The target is a DUF2461 domain-containing protein from Bacteroidales, or possibly one domain of it: MKEIIDFFTELAKHNEKTWFDAHKAEYKTVKAQFDAFALEFMKGVEEFDPRVQGLGVNDITYRIYRDLRFTLDKSPYKTWHGVYVCPKGKKSGMSGYYIHFEPATDTYFLCAGLYNPEKDVVKSIREEIMCNGDKVVEALSLCEDFQLPWDKALKKIPAGFSATDKYSDYYRLRSFEIYKPVKKRDVLKKDFLKNALADFRRTYEYNEILNRCYDYAND

The starting binder is a 125-residue nanobody, numbered sequentially rather than by an antibody scheme: DVQLVESGGGLVNPGGSLRLSCAASGRISNNYIMGWFRQAPGKEREFVVAIDPNGDTYDAVSLEGRFTISRDNAKNTVYLQINSLRPEDTAVYYCASAPGIFEFLLSSGDAYAYWGQGTLVTVSS

Here is the predicted structure of the unmutated complex.
Amino acid sequence: MKEIIDFFTELAKHNEKTWFDAHKAEYKTVKAQFDAFALEFMKGVEEFDPRVQGLGVNDITYRIYRDLRFTLDKSPYKTWHGVYVCPKGKKSGMSGYYIHFEPATDTYFLCAGLYNPEKDVVKSIREEIMCNGDKVVEALSLCEDFQLPWDKALKKIPAGFSATDKYSDYYRLRSFEIYKPVKKRDVLKKDFLKNALADFRRTYEYNEILNRCYDYAND
Amino acid sequence: DVQLVESGGGLVNPGGSLRLSCAASGRISNNYIMGWFRQAPGKEREFVVAIDPNGDTYDAVSLEGRFTISRDNAKNTVYLQINSLRPEDTAVYYCASAPGIFEFLLSSGDAYAYWGQGTLVTVSS
């Protein structure tokens, strides 16, 4: 992980084609290391989430190099990298498991759940809260160190849902991702992936509820 | 399948304004993230603006607020209003879409599942 972080740190300082071309061999080594990490993460998720199957590295990682080839000159490269393991791949819109690495801003985090889901999925999730709210809150209790996006929630209960319901505050959520910040020093440890997988395993029940809601809304 | 069709490009004078449209198939314009990207000749494709299903908008800071996204849910269409046009705004403008994208991925084109063919905007003196 150190070599990956160091490369993106230097790329952020020298984000231009001439520097990148001069360091292409280093990038290829770093890319191979990151792809190996991503596949190991995916395999770890497969052990606890049966919806995650049949994915390859291109379904869970983001390009840095190929998208940038259309520029002739000084276009910036991505200074962050991420791995997104979710059913049917990174573009599916399903609930999944994401690790973020952004050395330039000292930003690393774990994320699970659904970010800005489509309106029919939001409605399905609200109906699940209405009908089975105890189970939703129980799933979240397993991963209390992950934080819901309450700062972006509606100020009032949305139309069609009762303010007198037991979990009525949850109807105000517009996005259903959960975040856990991690420190650079923990990312650099040999057991980082093991600890991240243990954390993500605790999010499984929440992810599964969201994916059932996704399935219902898209059925 | 999702289909996106841009329109409204053309030749305009500096200082003018232009409104681009992106007609989307199905229910994606108000249910998905919708974004605009552009690619000038010889340059990298760049993020312009996006709108999420909740109606919140996200702008490229470097474009100084001259670009505004809006949507018409009844027509399943998003718009890009370009004001105070400059020669450096000359580019092919692309509409893009995906179900749910993390906010930090909104400027990354490879996070978007669906793309239009583009519409050319030319700003001349």
């Amino acid at each position: 992980m150190k070599e990956i972080i160091d490369f993106f740190t230097e790329l952020a300082k020298h984000n231009e084609k001439t520097w990148f071309d001069a360091h292409k061999a280093e990038y290829k080594t770093v890319k191979a290391q990151f792809d190996a990490f991503a596949l190991e993460f995916m395999k770890g998720v497969e052990e606890f989430d049966p919806r995650v199957q049949g994915l390859g590295v291109n379904d869970i990682t983001y390009r840095i190099y190929r998208d940038l080839r259309f520029t002739l000159d000084k276009s910036p490269y991505k200074t962050w990298h991420g791995v997104y393991v979710c059913p049917k791949g990174k573009k599916s819109g399903m609930s999944g498991y994401y690790i973020h690495f952004e050395p330039a801003t000292d930003t690393y985090f774990l994320c699970a759940g659904l970010y800005n889901p489509e309106k029919d999925v939001v409605k399905s999730i609200r109906e699940e809260i209405m009908c089975n709210g105890d189970k939703v809150v129980e799933a979240l209790s397993l991963c209390e160190d992950f934080q819901l996006p309450w700062d972006k929630a509606l100020k009032k209960i949305p139309a069609g849902f009762s303010a007198t319901d037991k979990y009525s505050d949850y109807y105000r959520l517009r996005s259903f991702e959960i975040y856990k910040p991690v420190k650079k020093r923990d990312v650099l440890k040999k057991d980082f992936l093991k600890n991240a997988l243990a954390d993500f395993r605790r999010t499984y029940e929440y992810n599964e509820i969201l994916n059932r809601c996704y399935d219902y809304a898209n059925d | 399948d999702v289909q996106l069709v841009e329109s409204g490009g053309g030749l305009v004078n500096p200082g003018g304004s232009l409104r681009l449209s992106c007609a989307a198939s199905g229910r994606i314009s108000n249910n998905y993230i919708m974004g605009w990207f552009r690619q000038a000749p010889g340059k990298e494709r760049e993020f312009v603006v996006a709108i999420d299903p909740n109606g919140d908008t996200y702008d490229a800071v470097s474009l100084e607020g001259r670009f505004t996204i809006s949507r018409d849910n009844a027509k399943n269409t998003v718009y890009l209003q370009i004001n105070s046009l400059r020669p450096e705004d000359t580019a092919v403008y692309y509409c893009a879409s995906a179900p749910g994208i993390f906010e930090f991925l909104l400027s990354s084109g490879d996070a978007y599942a669906y793309w239009g063919q583009g519409t050319l905007v030319t700003v001349s003196s």

The target site combines strands bearing Tyr98, His100 and Phe109 with loops bearing Tyr62, Trp80 and Tyr115, and has charged residues such as Lys78, Glu118 and Arg174 around it. The binder meets it mainly through CDR3. All structures and binding outcomes here are computed, and none has been tested experimentally. Each variant is built on, and compared with, the current lead, initially the starting binder.

The first variant combines G100L and F104I in CDR3. Gly100 grazes the target's Tyr115 and Asn116, while Phe104 packs against its Tyr98, His100 and Phe109. Think of the pair as a large downgrade to predicted binding. The variant has no reliable bound position. Isoleucine may fit the aromatic patch poorly, or leucine may crowd the loop.

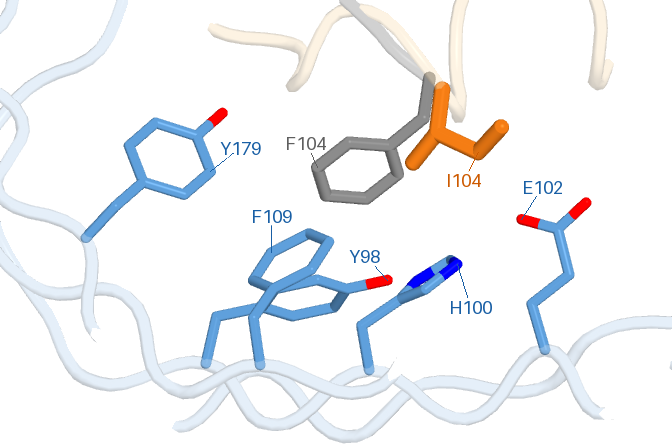
F104I beside the target's Tyr98, His100 and Phe109, with the old side chain gray, the new one orange and target residues blue. Throughout, dashed lines are the polar contacts of just the one model drawn; some don't hold up in repeat predictions, and the text doesn't count them.

N54G in CDR2 comes with S108D in CDR3. Asn54 rests on the target's Arg174, and Ser108 hydrogen-bonds to its Lys78. In predicted binding, the advantage goes to the current lead. The variant's placement is uncertain. Glycine gives up side-chain packing, and aspartate, though suited to a lysine, may be repelled by the target's Asp67.

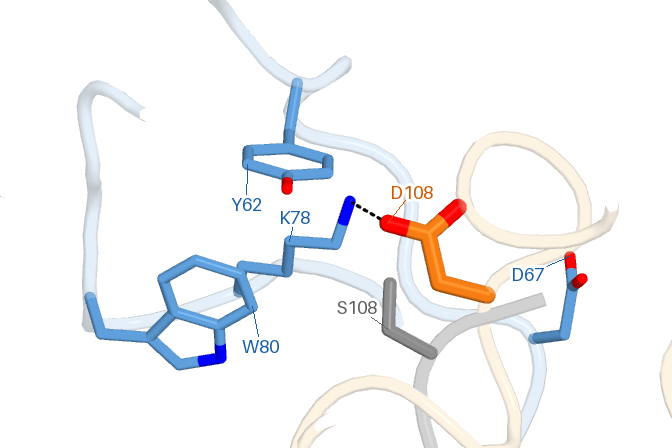
S108D with the target's Tyr62, Asp67, Lys78 and Trp80.

Next are F104R and D110E. Phe104 sits on the aromatic patch, while CDR3's Asp110 packs on the target's Tyr62, hydrogen-bonds to its Arg63 backbone and forms a salt bridge with its Lys78. The pair is worth a look, because it is predicted to impair binding. No dependable complex emerges. Arginine may bury a charge, and glutamate may be too long for aspartate's contacts.

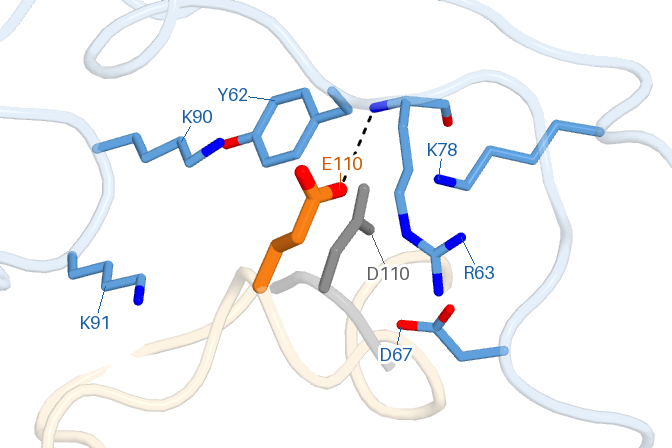
D110E with the target's Tyr62, Arg63 and Lys78.

R27I is paired with P53Y. Arg27 in CDR1 forms a salt bridge with the target's Asp120, and Pro53 in CDR2 brushes its Asn116, Pro117 and Lys119. This variant is predicted to show weaker binding than the current lead. Its docking is unresolved. Isoleucine cannot keep the salt bridge, and tyrosine may be too bulky.

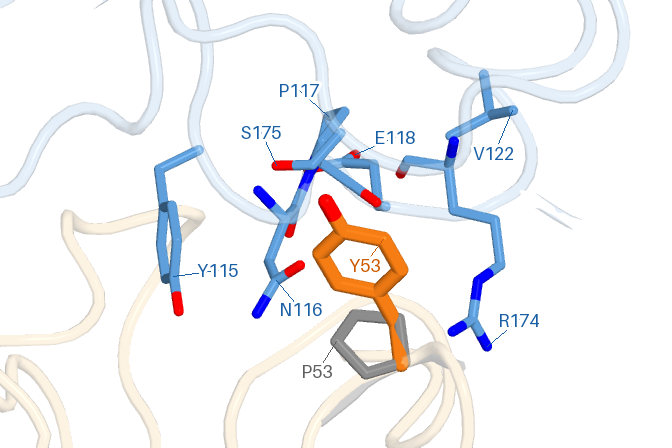
P53Y, overlaid on the earlier pose, with the target's Asn116, Pro117 and Arg174.

A111S alters a CDR3 alanine that lies lightly against the target's Tyr62 and Lys91. Predicted affinity after this edit is reduced. The variant finds no convincing placement, and such faint original contacts do not explain why.

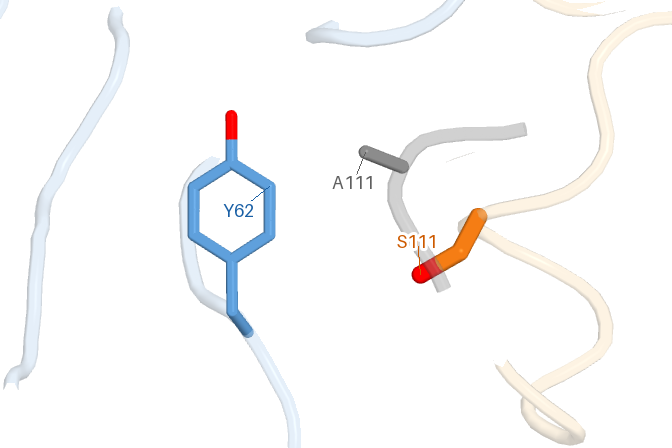
A111S with the target's Tyr62.

L105K replaces a CDR3 leucine packed against the target's Tyr62 and Trp80. Think of it as a large downgrade to modelled binding. No trustworthy binding mode remains, probably because a charged amine is costly to bury among these rings.

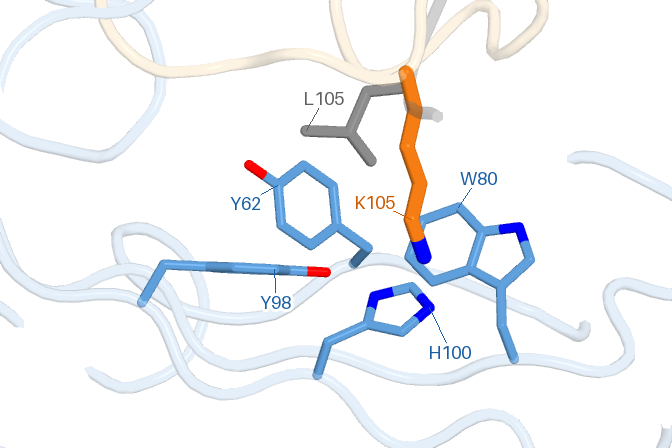
L105K, overlaid on the earlier pose, with the target's Tyr62, Trp80 and Tyr98.

Y58L in CDR2 accompanies G100V. Both original residues skim the target's Tyr115, and Gly100 also skims its Asn116. Against the variant, the current lead has a large advantage in predicted binding. The complex is poorly defined. Position 100 may need glycine's small size or backbone freedom, although Y58L could also be responsible.

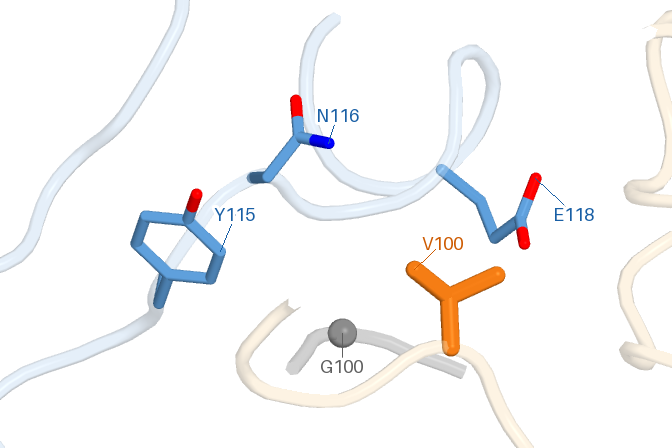
G100V with the target's Tyr115, Asn116 and Glu118.

G100S and L105P change the glycine beside the target's Tyr115 and the leucine on its Tyr62 and Trp80. The pair merits a look, because it sharply impairs computed binding. The binder has no settled position. Both edits restrict the CDR3 backbone, and proline probably also loses leucine's reach toward the rings.

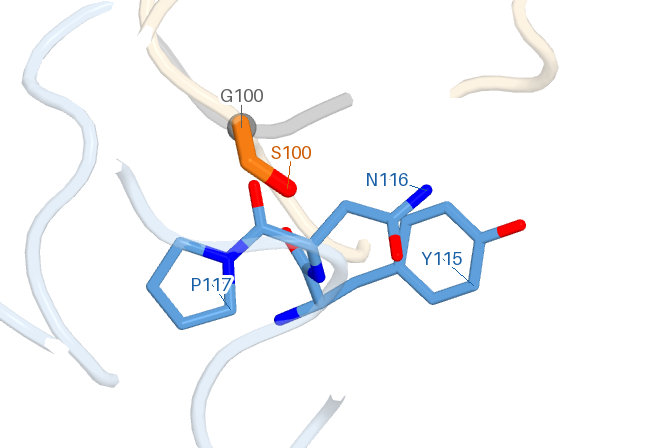
G100S, overlaid on the earlier pose, with the target's Tyr115, Asn116 and Pro117.

P99R and I101V both lie in CDR3. Pro99 packs on the target's Gly93, and Ile101 makes only glancing contact with its Tyr115. This variant is expected to show stronger binding than the current lead. Arg99 forms a salt bridge with the target's Glu118, hydrogen-bonds to its helical Tyr214 and Asn218, and packs on Tyr214. Val101 stays peripheral. Elsewhere, the binder's Asn31 gains hydrogen bonds to the target's backbone at Lys119 and Asp120, its Asp110 trades Lys78 for Lys90, and its Glu44 leaves the target's Leu68. Arginine's reach and charge offer the likeliest explanation, though neither edit is tested alone. Both are carried forward.

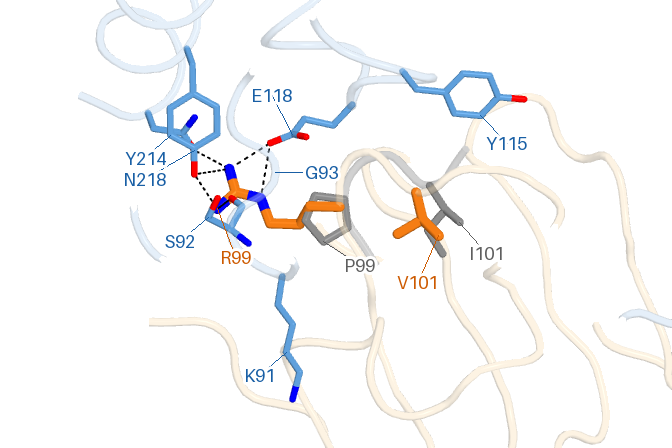
P99R and I101V with the target's Tyr115, Glu118, Tyr214 and Asn218.

F102D comes with L105Q. In CDR3, Phe102 packs on the target's Tyr98, Cys111 and Tyr115, and Leu105 on its Tyr62 and Trp80. Predicted affinity after these edits is greatly reduced. No reliable complex forms in the model, plausibly because polar groups now face largely nonpolar surfaces at both positions.

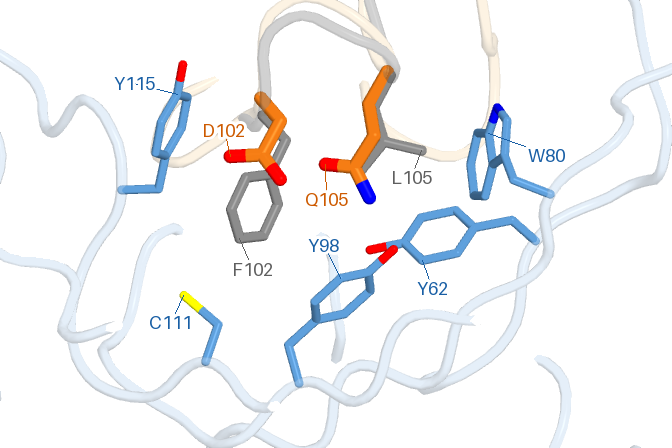
F102D and L105Q, overlaid on the earlier pose, with the target's Tyr62, Trp80, Tyr98 and Tyr115.

F102P changes the same phenylalanine, with its contacts to Tyr98, Cys111 and Tyr115, on its own. Think of it as an upgrade to predicted binding. Pro102 keeps only the packing on Tyr115. The binder's Val101 backbone gains a hydrogen bond to the target's Asn116, and its Pro53 packs on Glu118. However, Asn31 and Pro53 lose their hydrogen bonds to the target's backbone, and the framework's Arg45 approaches the target's like-charged Arg63. Proline may hold CDR3 in a favorable shape that outweighs these costs. The variant becomes the current lead.

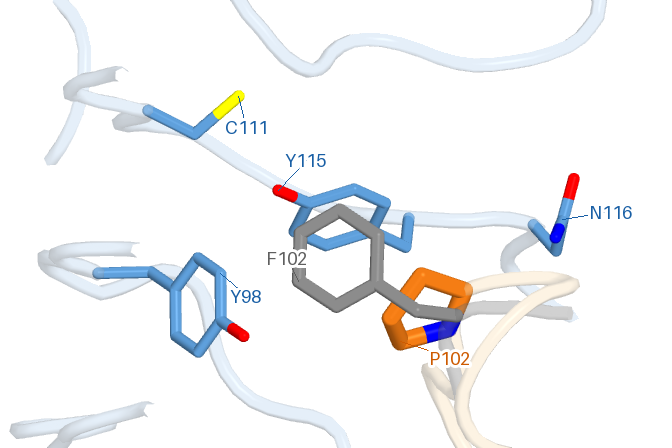
F102P with the target's Tyr98, Cys111, Tyr115 and Asn116.

Y32W is combined with D110L. Tyr32 in CDR1 rests on the target's Glu118, while Asp110 packs on its Tyr62 and Arg63 and hydrogen-bonds to the Arg63 backbone. The comparison of predicted binding strongly favors the current lead. The variant cannot be placed with confidence. Leucine's side chain cannot make that hydrogen bond, and tryptophan may crowd Glu118.

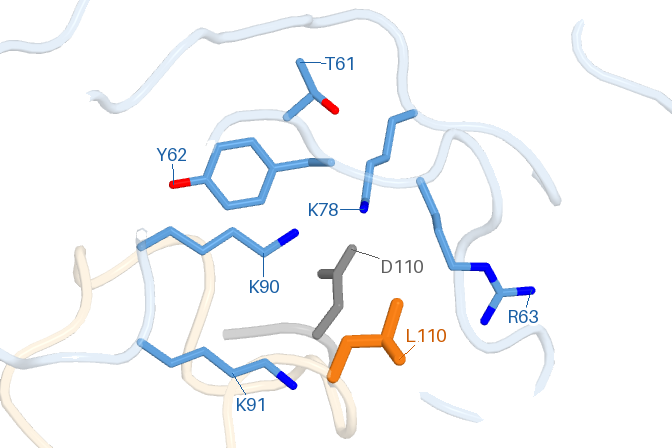
D110L with the target's Tyr62, Arg63, Lys78 and Lys90.

N31F replaces a CDR1 asparagine now packed on the target's Glu118. It is worth a look, because it weakens modelled binding. Phe31 packs on the target's Lys119 instead, and the binder's Pro53 loses contact with Glu118. This charged edge probably suits a small polar residue better than a ring.

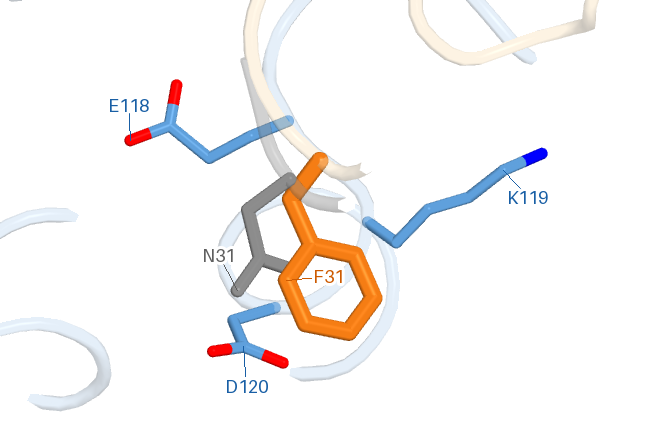
N31F with the target's Glu118, Lys119 and Asp120.

P102I is paired with D110N. Pro102 lies against the target's Tyr115, and Asp110 against its Tyr62 and Arg63. The variant is expected to bind far more weakly than the current lead. Its bound position is undetermined. Isoleucine lacks proline's backbone constraint and asparagine drops a negative charge near basic target residues, so either could be the cause.

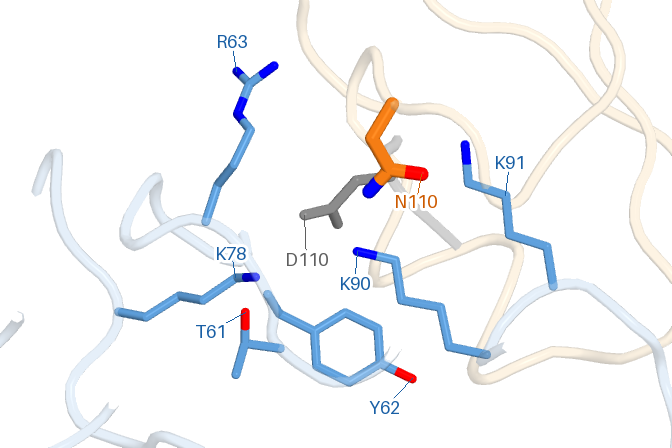
D110N, overlaid on the earlier pose, with the target's Tyr62, Arg63, Lys78 and Lys90.

S108T adds a methyl group to the serine that hydrogen-bonds to the target's Lys78. Predicted affinity after the edit is essentially unchanged. Thr108 loses that bond and only brushes the target's Tyr62, Asp67, Lys78 and Trp80. Possibly in compensation, the binder's Asp110 gains a salt bridge with Arg63, its Arg45 moves away from that arginine, and its Asn31 packs on Lys119. The current lead keeps serine.

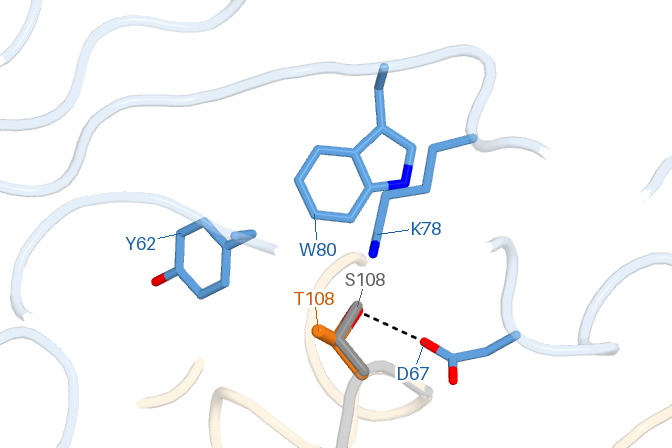
S108T with the target's Tyr62, Asp67, Lys78 and Trp80.

P102V and Y112P both fall in CDR3. Pro102 packs on the target's Tyr115, and Tyr112 grazes its Lys91. Think of the pair as a large downgrade to computed binding. No dependable placement is found. Removing one proline and introducing another may reshape the loop.

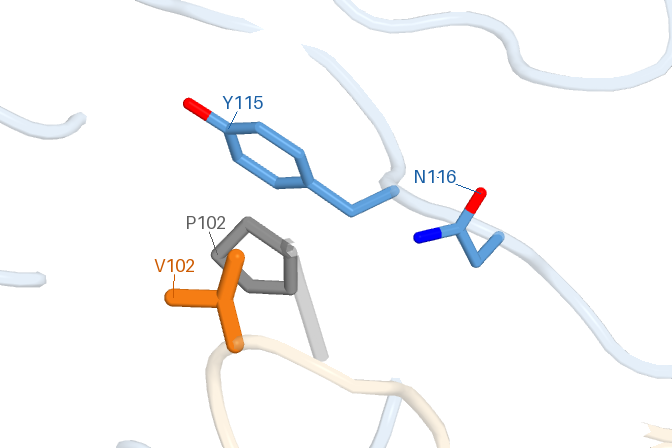
P102V, overlaid on the earlier pose, with the target's Tyr115 and Asn116.

D52N in CDR2 accompanies L105Y. Asp52 has no persistent target contact in the current lead, while Leu105 packs on the target's Tyr62 and Trp80. In predicted binding, the advantage goes to the variant. Asn52 hydrogen-bonds to the target's Asn116. Tyr105 keeps leucine's contacts, adds packing on Tyr98, and hydrogen-bonds to Tyr98 and the Gly82 backbone. The binder's Asn31 regains its bonds to the backbone of Lys119 and Asp120, while Pro53 leaves Glu118. Tyrosine plausibly succeeds by pairing nonpolar bulk with a well-placed hydroxyl, but the contributions of the edits cannot be separated. Both are kept.

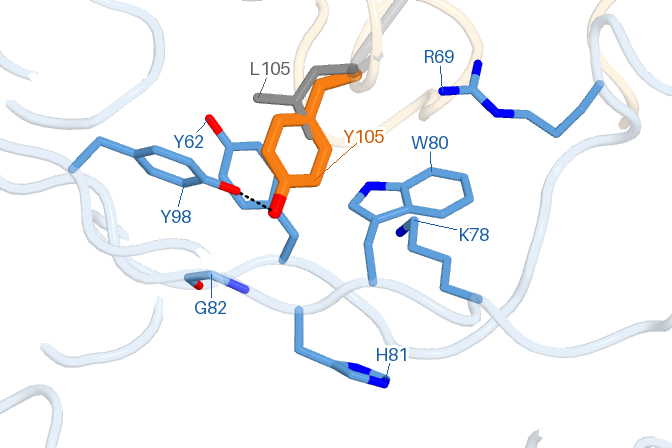
L105Y with the target's Tyr62, Trp80, Gly82 and Tyr98.

This variant is the best design overall. It carries D52N, P99R, I101V, F102P and L105Y, has a confidently modelled interface, and is predicted to bind far better than the starting binder.

Its sequence is: DVQLVESGGGLVNPGGSLRLSCAASGRISNNYIMGWFRQAPGKEREFVVAINPNGDTYDAVSLEGRFTISRDNAKNTVYLQINSLRPEDTAVYYCASARGVPEFYLSSGDAYAYWGQGTLVTVSS

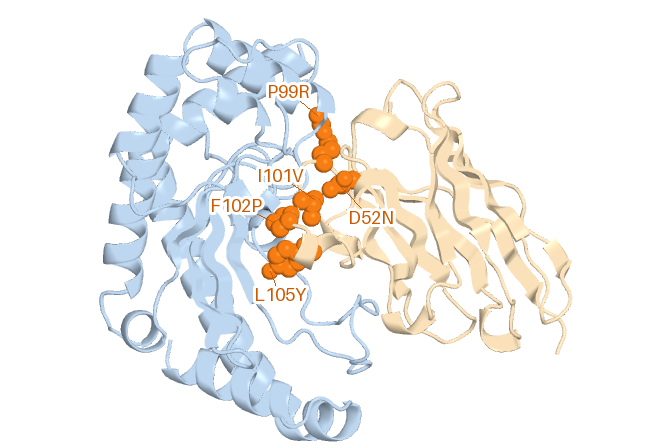
The final complex, with the target pale blue, the binder pale orange and the side chains that differ from the start as orange spheres.

For this target, the predictions favor a binder whose CDR3 covers the aromatic surface, with Phe104 on the target's Tyr98, His100 and Phe109, and Tyr105 among its Tyr62, Trp80 and Tyr98. They favor a rigid proline at 102 and a long, positive arginine at 99 reaching the target's Glu118, Tyr214 and Asn218. Around this core, the favored design uses polar side chains: Asn31 near the target's Lys119 and Asp120, Arg27 against Asp120, Asn52 against Asn116, serine or threonine at 108 near Lys78, and Asp110 by Arg63 and Lys90.

The clearest things to avoid, each predicted to weaken binding on its own, are lysine at 105, phenylalanine at 31 and serine at 111. Every variant replacing Gly100, Phe104 or Asp110 also fares worse, but each carries a second edit, so the case for keeping those residues is less certain.